The starting design is a 63-residue minibinder that rests three helices against its target, a DUF6875 domain-containing protein from an unclassified Streptomyces.

Target sequence: MVPALRADGVRVHVFPGSGDLEGLLSAVDAMVEVLRSDGWPTSNRALHAVVAVLPDLPQADEELLDHVQEKVRKPLAREGMMLGQFHSLCDQGAARNPGFPVSRSPIPMLALRWMALHDVLFVHDDPDRFAAYEERFGTVYRSGRIVDPLFARLYQQAHR

Starting binder: MKELEYLLAIVFAVAPNKGVLKLLAKELLKQDFSEEEKKEIIKRVKEFGEEYFGDFDDDFLNQ

The binder's first helix lies across target strand residues A49, V53, F86 and M109. The second meets the target's V10, A46 and L47, and the third reaches the target loop around R96 and F100 and the helix bearing H118. Nothing here is measured at the bench: structures and effects on binding alike are computed. Each round mutates the incumbent, the best design so far.

## Round 1: Positions 6 and 10

What happens when Y6H+I10K puts histidine and lysine into the first helix? Predicted affinity falls steeply, and the binder has no reliable placement. Its Y6 normally rests on target P3, V53 and I107, and its I10 on target M109. Burying a lysine's charge in such nonpolar surroundings is probably costly, though the histidine may share the blame.

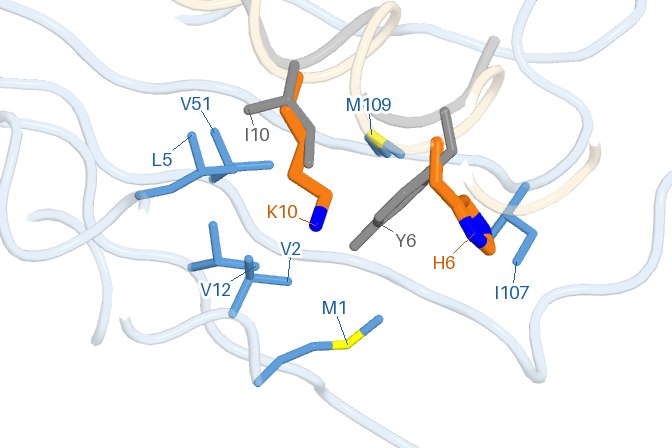
Y6H+I10K near target V51, I107 and M109, with old side chains gray, new ones orange and target residues blue. Each close-up shows one of several predicted models, with close polar atoms joined by dashes; the discussion ignores those that don't recur across predictions.

## Round 2: A ring at 10

How does I10Y+P16S+E27Q+E50W fare? Predicted affinity falls, so the starting design stays. The tyrosine leaves target M109 for L5, V10, V12 and V51, and hydrogen-bonds to the L5 backbone. The serine trades proline's backbone bond to target H118 for a bond to A46, while the glutamine and tryptophan settle against target L5 and R96, respectively. Perhaps these new contacts cannot repay those surrendered.

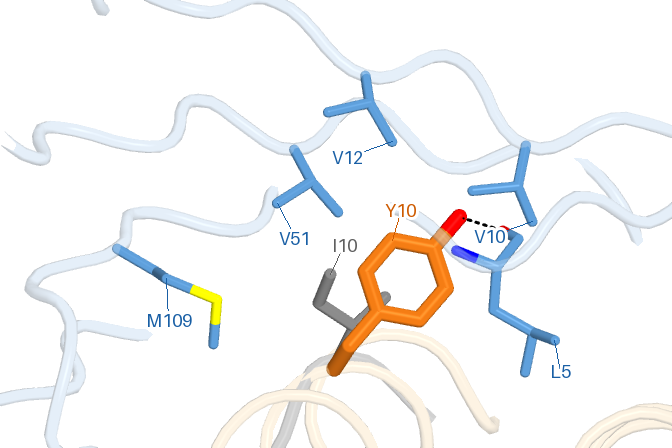
I10Y among target L5, V10, V12, V51 and M109.

## Round 3: Moving hydroxyls

What follows from Y6F+V14T+Y52I? Predicted affinity rises, and this becomes the incumbent. Binder F6 keeps target V53 and I107 and adds P106, nonpolar neighbours that plausibly suit a ring without a hydroxyl. Binder T14 touches target V10 as well as A49. Binder I52 sheds much of the tyrosine's packing but keeps target V102 and gains a backbone hydrogen bond to R96. No single mutation can claim the gain.

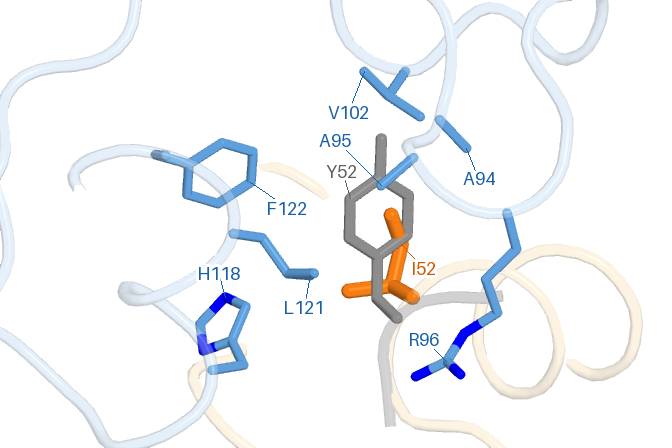
Y52I with target R96, V102, H118 and L121.

## Round 4: The second helix

And if the second helix receives L24Y+E27R? The pair raises predicted affinity and is carried forward. Where leucine touches only target V10, tyrosine also spreads over L5, D8 and L47. The glutamate at 27 has no lasting partner, whereas arginine forms a salt bridge with target D8. Broader packing and complementary charge may both help.

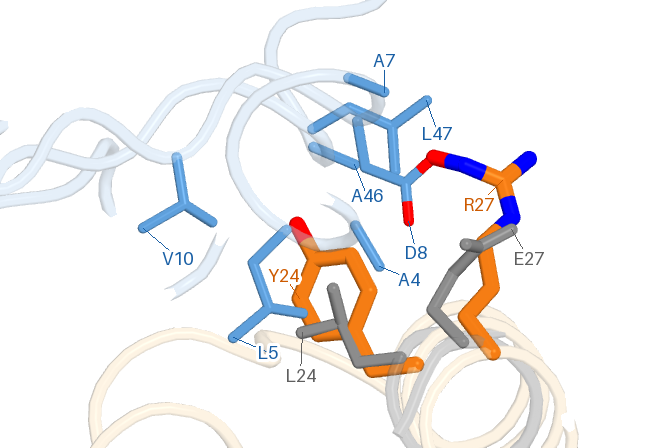
L24Y+E27R beside target L5, D8, V10 and L47.

## Round 5: Positions 14 and 54

What does T14F+G54E do? It brings a large fall in predicted affinity, with no dependable bound structure. Binder T14 fits against target V10 and A49, where a phenyl ring may lack room. Binder G54 only grazes target R96 and D148, but replacing glycine could also strain its loop.

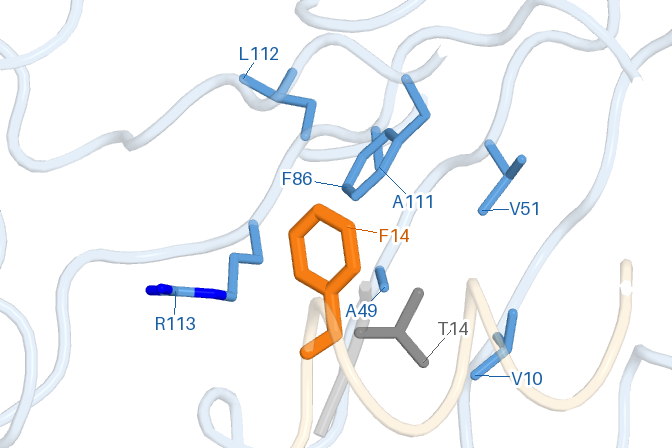
T14F with target V10, A49, V51 and F86.

## Round 6: Rings and leucines

Which way does L7Y+F48L move things? Predicted affinity falls. The tyrosine keeps target V2 and adds packing and a hydrogen bond at M1. The leucine loses phenylalanine's light touch on target F100 and V102, and binder I52 slips off V102 too. Holding a possibly mobile chain end may be poor compensation for loosening that loop.

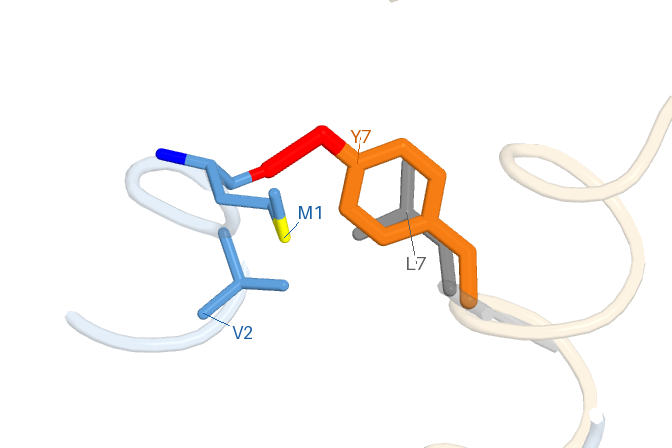
L7Y next to target M1 and V2.

## Round 7: Positions 6, 10 and 23

How much difference does F6Y+I10L+L23E make? Enough for predicted affinity to fall. The ring at 6 exchanges target M1 and I107 for M109, while leucine keeps isoleucine's partners. Glutamate at 23 finds no stable contact, and binder V20 and Y24 lose target A46 and L47, respectively. An acid near target D8 may unsettle the second helix.

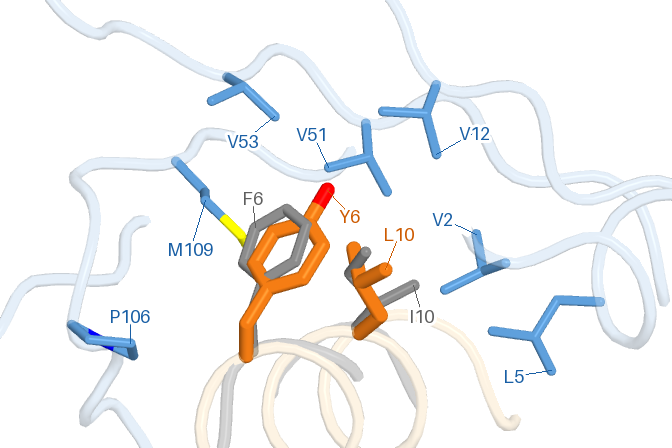
F6Y+I10L among target L5, V51, V53 and M109.

## Round 8: The third helix

What should we expect of E50I+F53A? Predicted affinity falls sharply. Position 50 contributes little contact either way, but alanine cannot replace the packing of binder F53 on target H118. Binder E51 also loses target N97 and F100, and binder I52 loses V102, suggesting that this whole end of the helix is less well seated.

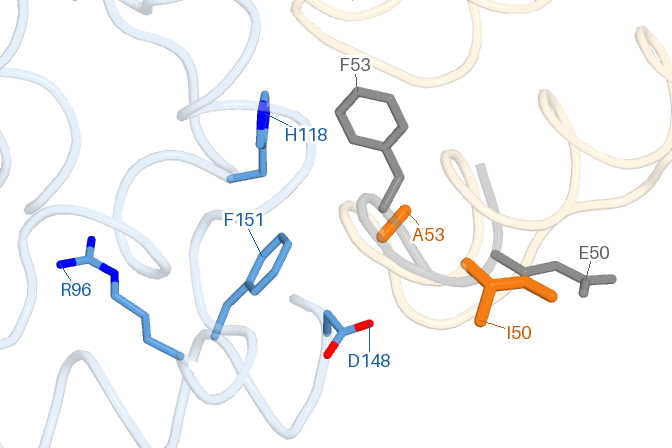
E50I+F53A with target R96, H118, D148 and F151.

## Round 9: Positions 13, 16 and 51

Where does A13G+P16E+E51W lead? To a steep fall in predicted affinity, and no trustworthy pose. In the incumbent, A13 touches target F86, while the backbones of P16 and E51 hydrogen-bond to target H118 and R96. Adding glycine and removing proline could loosen the backbone that presents these contacts, though the bulky tryptophan is another suspect.

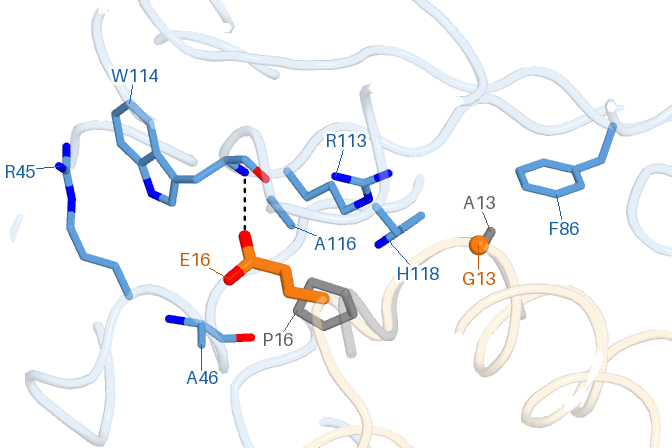
A13G+P16E near target A46, F86 and H118.

## Round 10: Two lysines

How does the target receive A15K+Y24K? Predicted affinity falls a long way. Binder K15 gains backbone hydrogen bonds to target R113 and H118. Binder K24 bonds to the backbone of target D8 but gives up the tyrosine's packing, including L5, V10 and L47. The new polar contacts seem unable to replace that nonpolar cover.

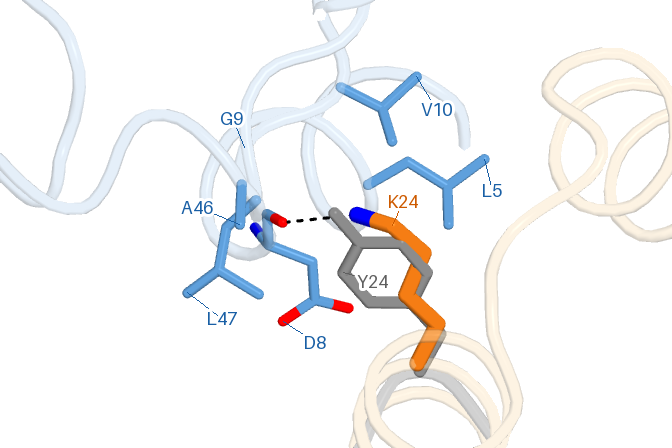
Y24K beside target L5, D8, V10 and L47.

## Round 11: Positions 17, 20 and 52

What about N17F+V20I+I52E? The fall in predicted affinity is large. The phenylalanine leans on target A46, which binder P16 loses, and isoleucine at 20 keeps valine's partners. Glutamate bonds to the backbone of target A95 but forfeits the V102 packing and R96 bond of binder I52. A charge is probably ill suited to covering V102.

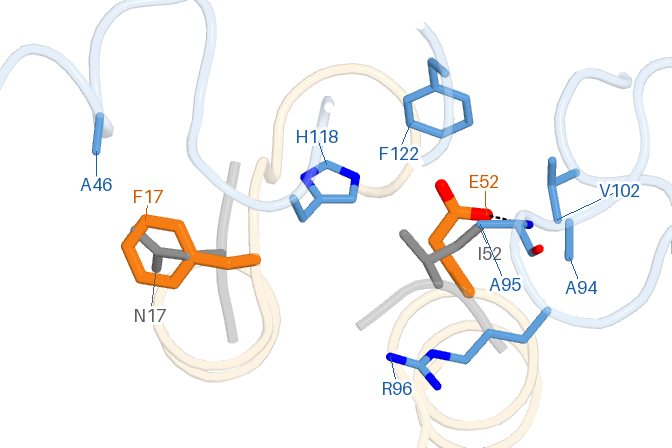
N17F+I52E with target A46, A95, R96 and V102.

## Round 12: Helix and loops

What comes of F6Y+L7S+P16K+G54A? Predicted affinity falls heavily, and the binder cannot be placed with confidence. The mutations make the side chains facing target V2, V53 and I107 more polar, and replace both the proline on target A46 and a loop glycine. Packing and loop shape may both suffer, but without a pose the cause stays open.

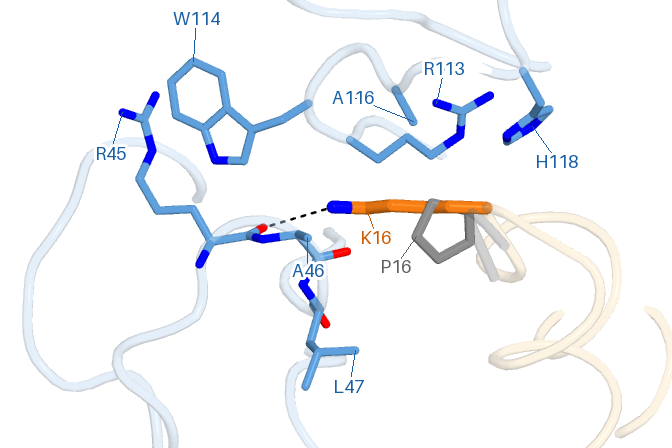
P16K near target A46, R113 and H118.

## Round 13: Revisiting 24 and 52

How does V20M+Y24F+I52Y, which restores a starting tyrosine, compare? Predicted affinity falls far below the incumbent's. The methionine shifts from target A46 to D8, and the phenylalanine loses target V10 and L47. Binder Y52 regains broad packing but lacks the backbone bond to target R96. The result fits a preference for tyrosine at 24 and isoleucine at 52, without isolating either.

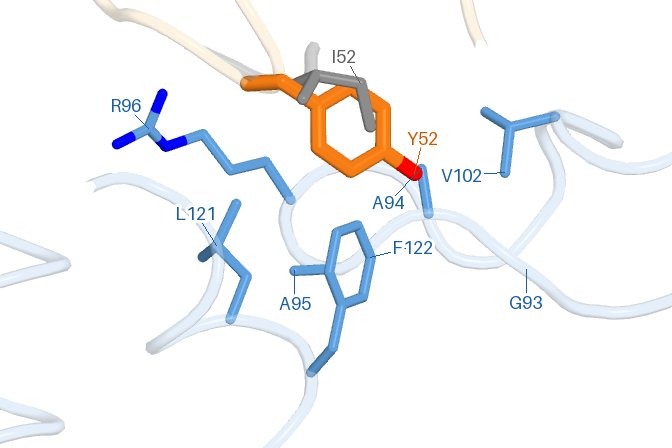
I52Y among target A94, R96, V102, L121 and F122.

## Round 14: Size at 13 and 14

What is the effect of A13Y+T14L+P16Q+E47V? Predicted affinity falls drastically, leaving no credible bound arrangement. The binder's small A13 and T14 sit against target F86, V10 and A49, so larger replacements may push the helix off those strands. Binder P16 and E47, which touch target A46 and F100, could matter too.

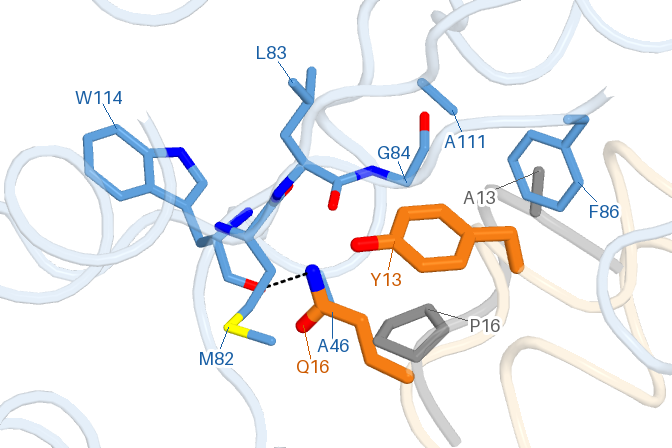
A13Y+P16Q with target A46, F86, A111 and W114.

## Round 15: The periphery

Does M1S+K22S+Q31M+F60P change anything? Yes, predicted affinity rises, and all four mutations join the incumbent. Binder Q31 merely brushes target A4, and none of the new residues holds a lasting contact. The interface contacts do not explain this gain.

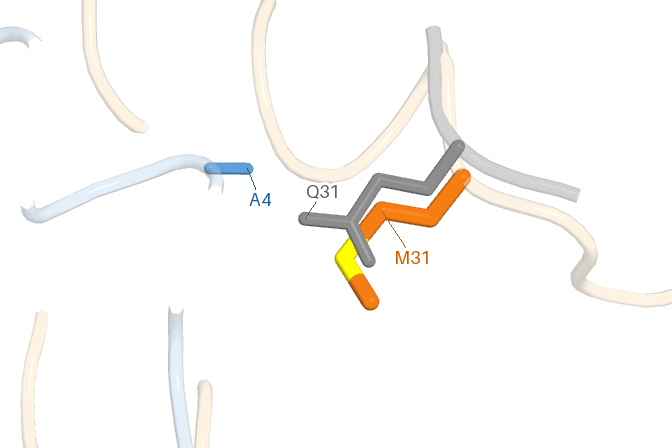
Q31M and target A4.

## Round 16: The tail

What happens when D59S+N62K makes the binder's tail less acidic? A rise in predicted affinity makes this the incumbent. Neither position engages the target steadily, before or after. Overall charge might play a part, but the contacts offer no explanation.

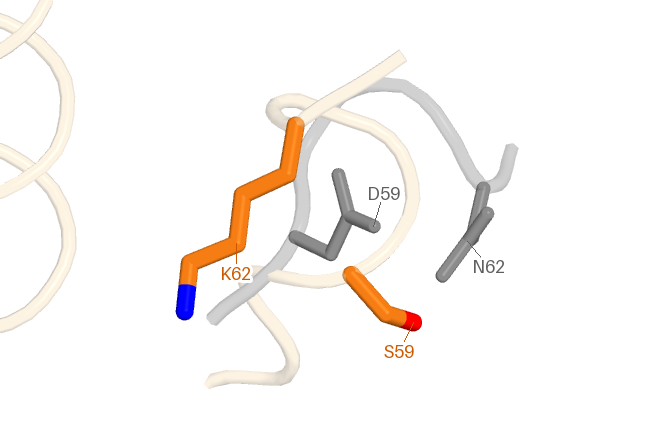
D59S+N62K, with no target residue near enough to draw.

## Round 17: Rearranging charges

And A13E+E47R+E50D? Predicted affinity falls, so the incumbent stands. The glutamate still touches target F86 and adds a backbone bond to R113, while positions 47 and 50 keep their neighbours. However, binder T14 loses target V10 and binder I52 loses target V102, hinting at a shift in how the helices sit.

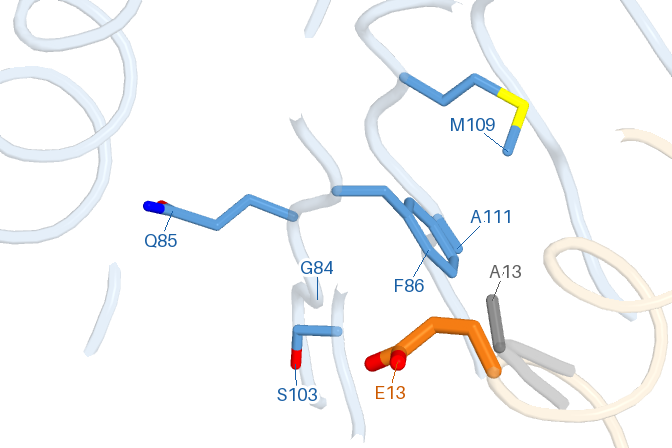
A13E beside target F86, M109 and A111.

## What the target asks for

The best design comes from round 16, combining its mutations with those of rounds 3, 4 and 15. Its predicted affinity is far above the start's, and its interface is modelled with confidence.

Final binder: SKELEFLLAIVFATAPNKGVLSLYAKRLLKMDFSEEEKKEIIKRVKEFGEEIFGDFDDSPLKQ

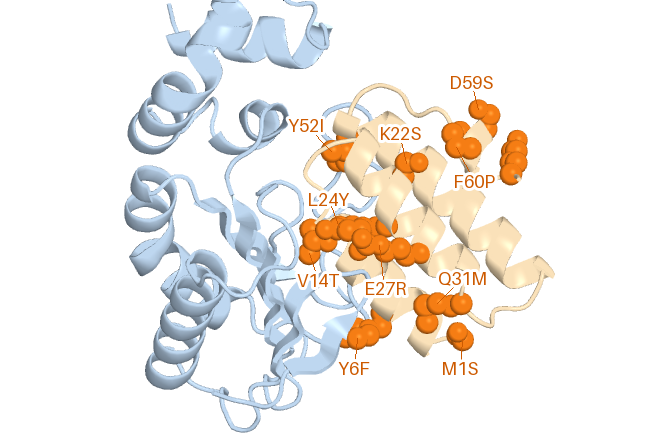
The final complex, with the target pale blue, the binder pale orange and side chains that differ from the start as orange spheres.

What, then, do the predictions favor? Because the mutations always come in groups, each preference is an inference. On the binder's first helix, they favor nonpolar F6 against target V53 and I107, and I10 against target V51 and M109. Small residues at 13 and 14, here alanine and threonine, suit the close approach to target F86, V10 and A49. Proline at 16 rests on target A46 and offers its backbone to H118.

On the second helix, they favor compact V20 on target A46 and L47, a tyrosine at 24 spanning target D8, V10 and L47, and a positive R27 beside D8, although the final model shows packing there without the salt bridge. On the third, binder E47, F48 and E51 gather around target F100, with the E51 backbone bonded to target R96. Branched, nonpolar I52 covers target V102 and joins aromatic F53 on target H118.

The predictions disfavor designs that put charge at binder positions 10, 24 or 52, add bulk at 13 or 14, replace P16, or strip the rings from 48 or 53. Extra hydrogen bonds repeatedly fail to lift predicted affinity when the existing nonpolar packing is lost along the way.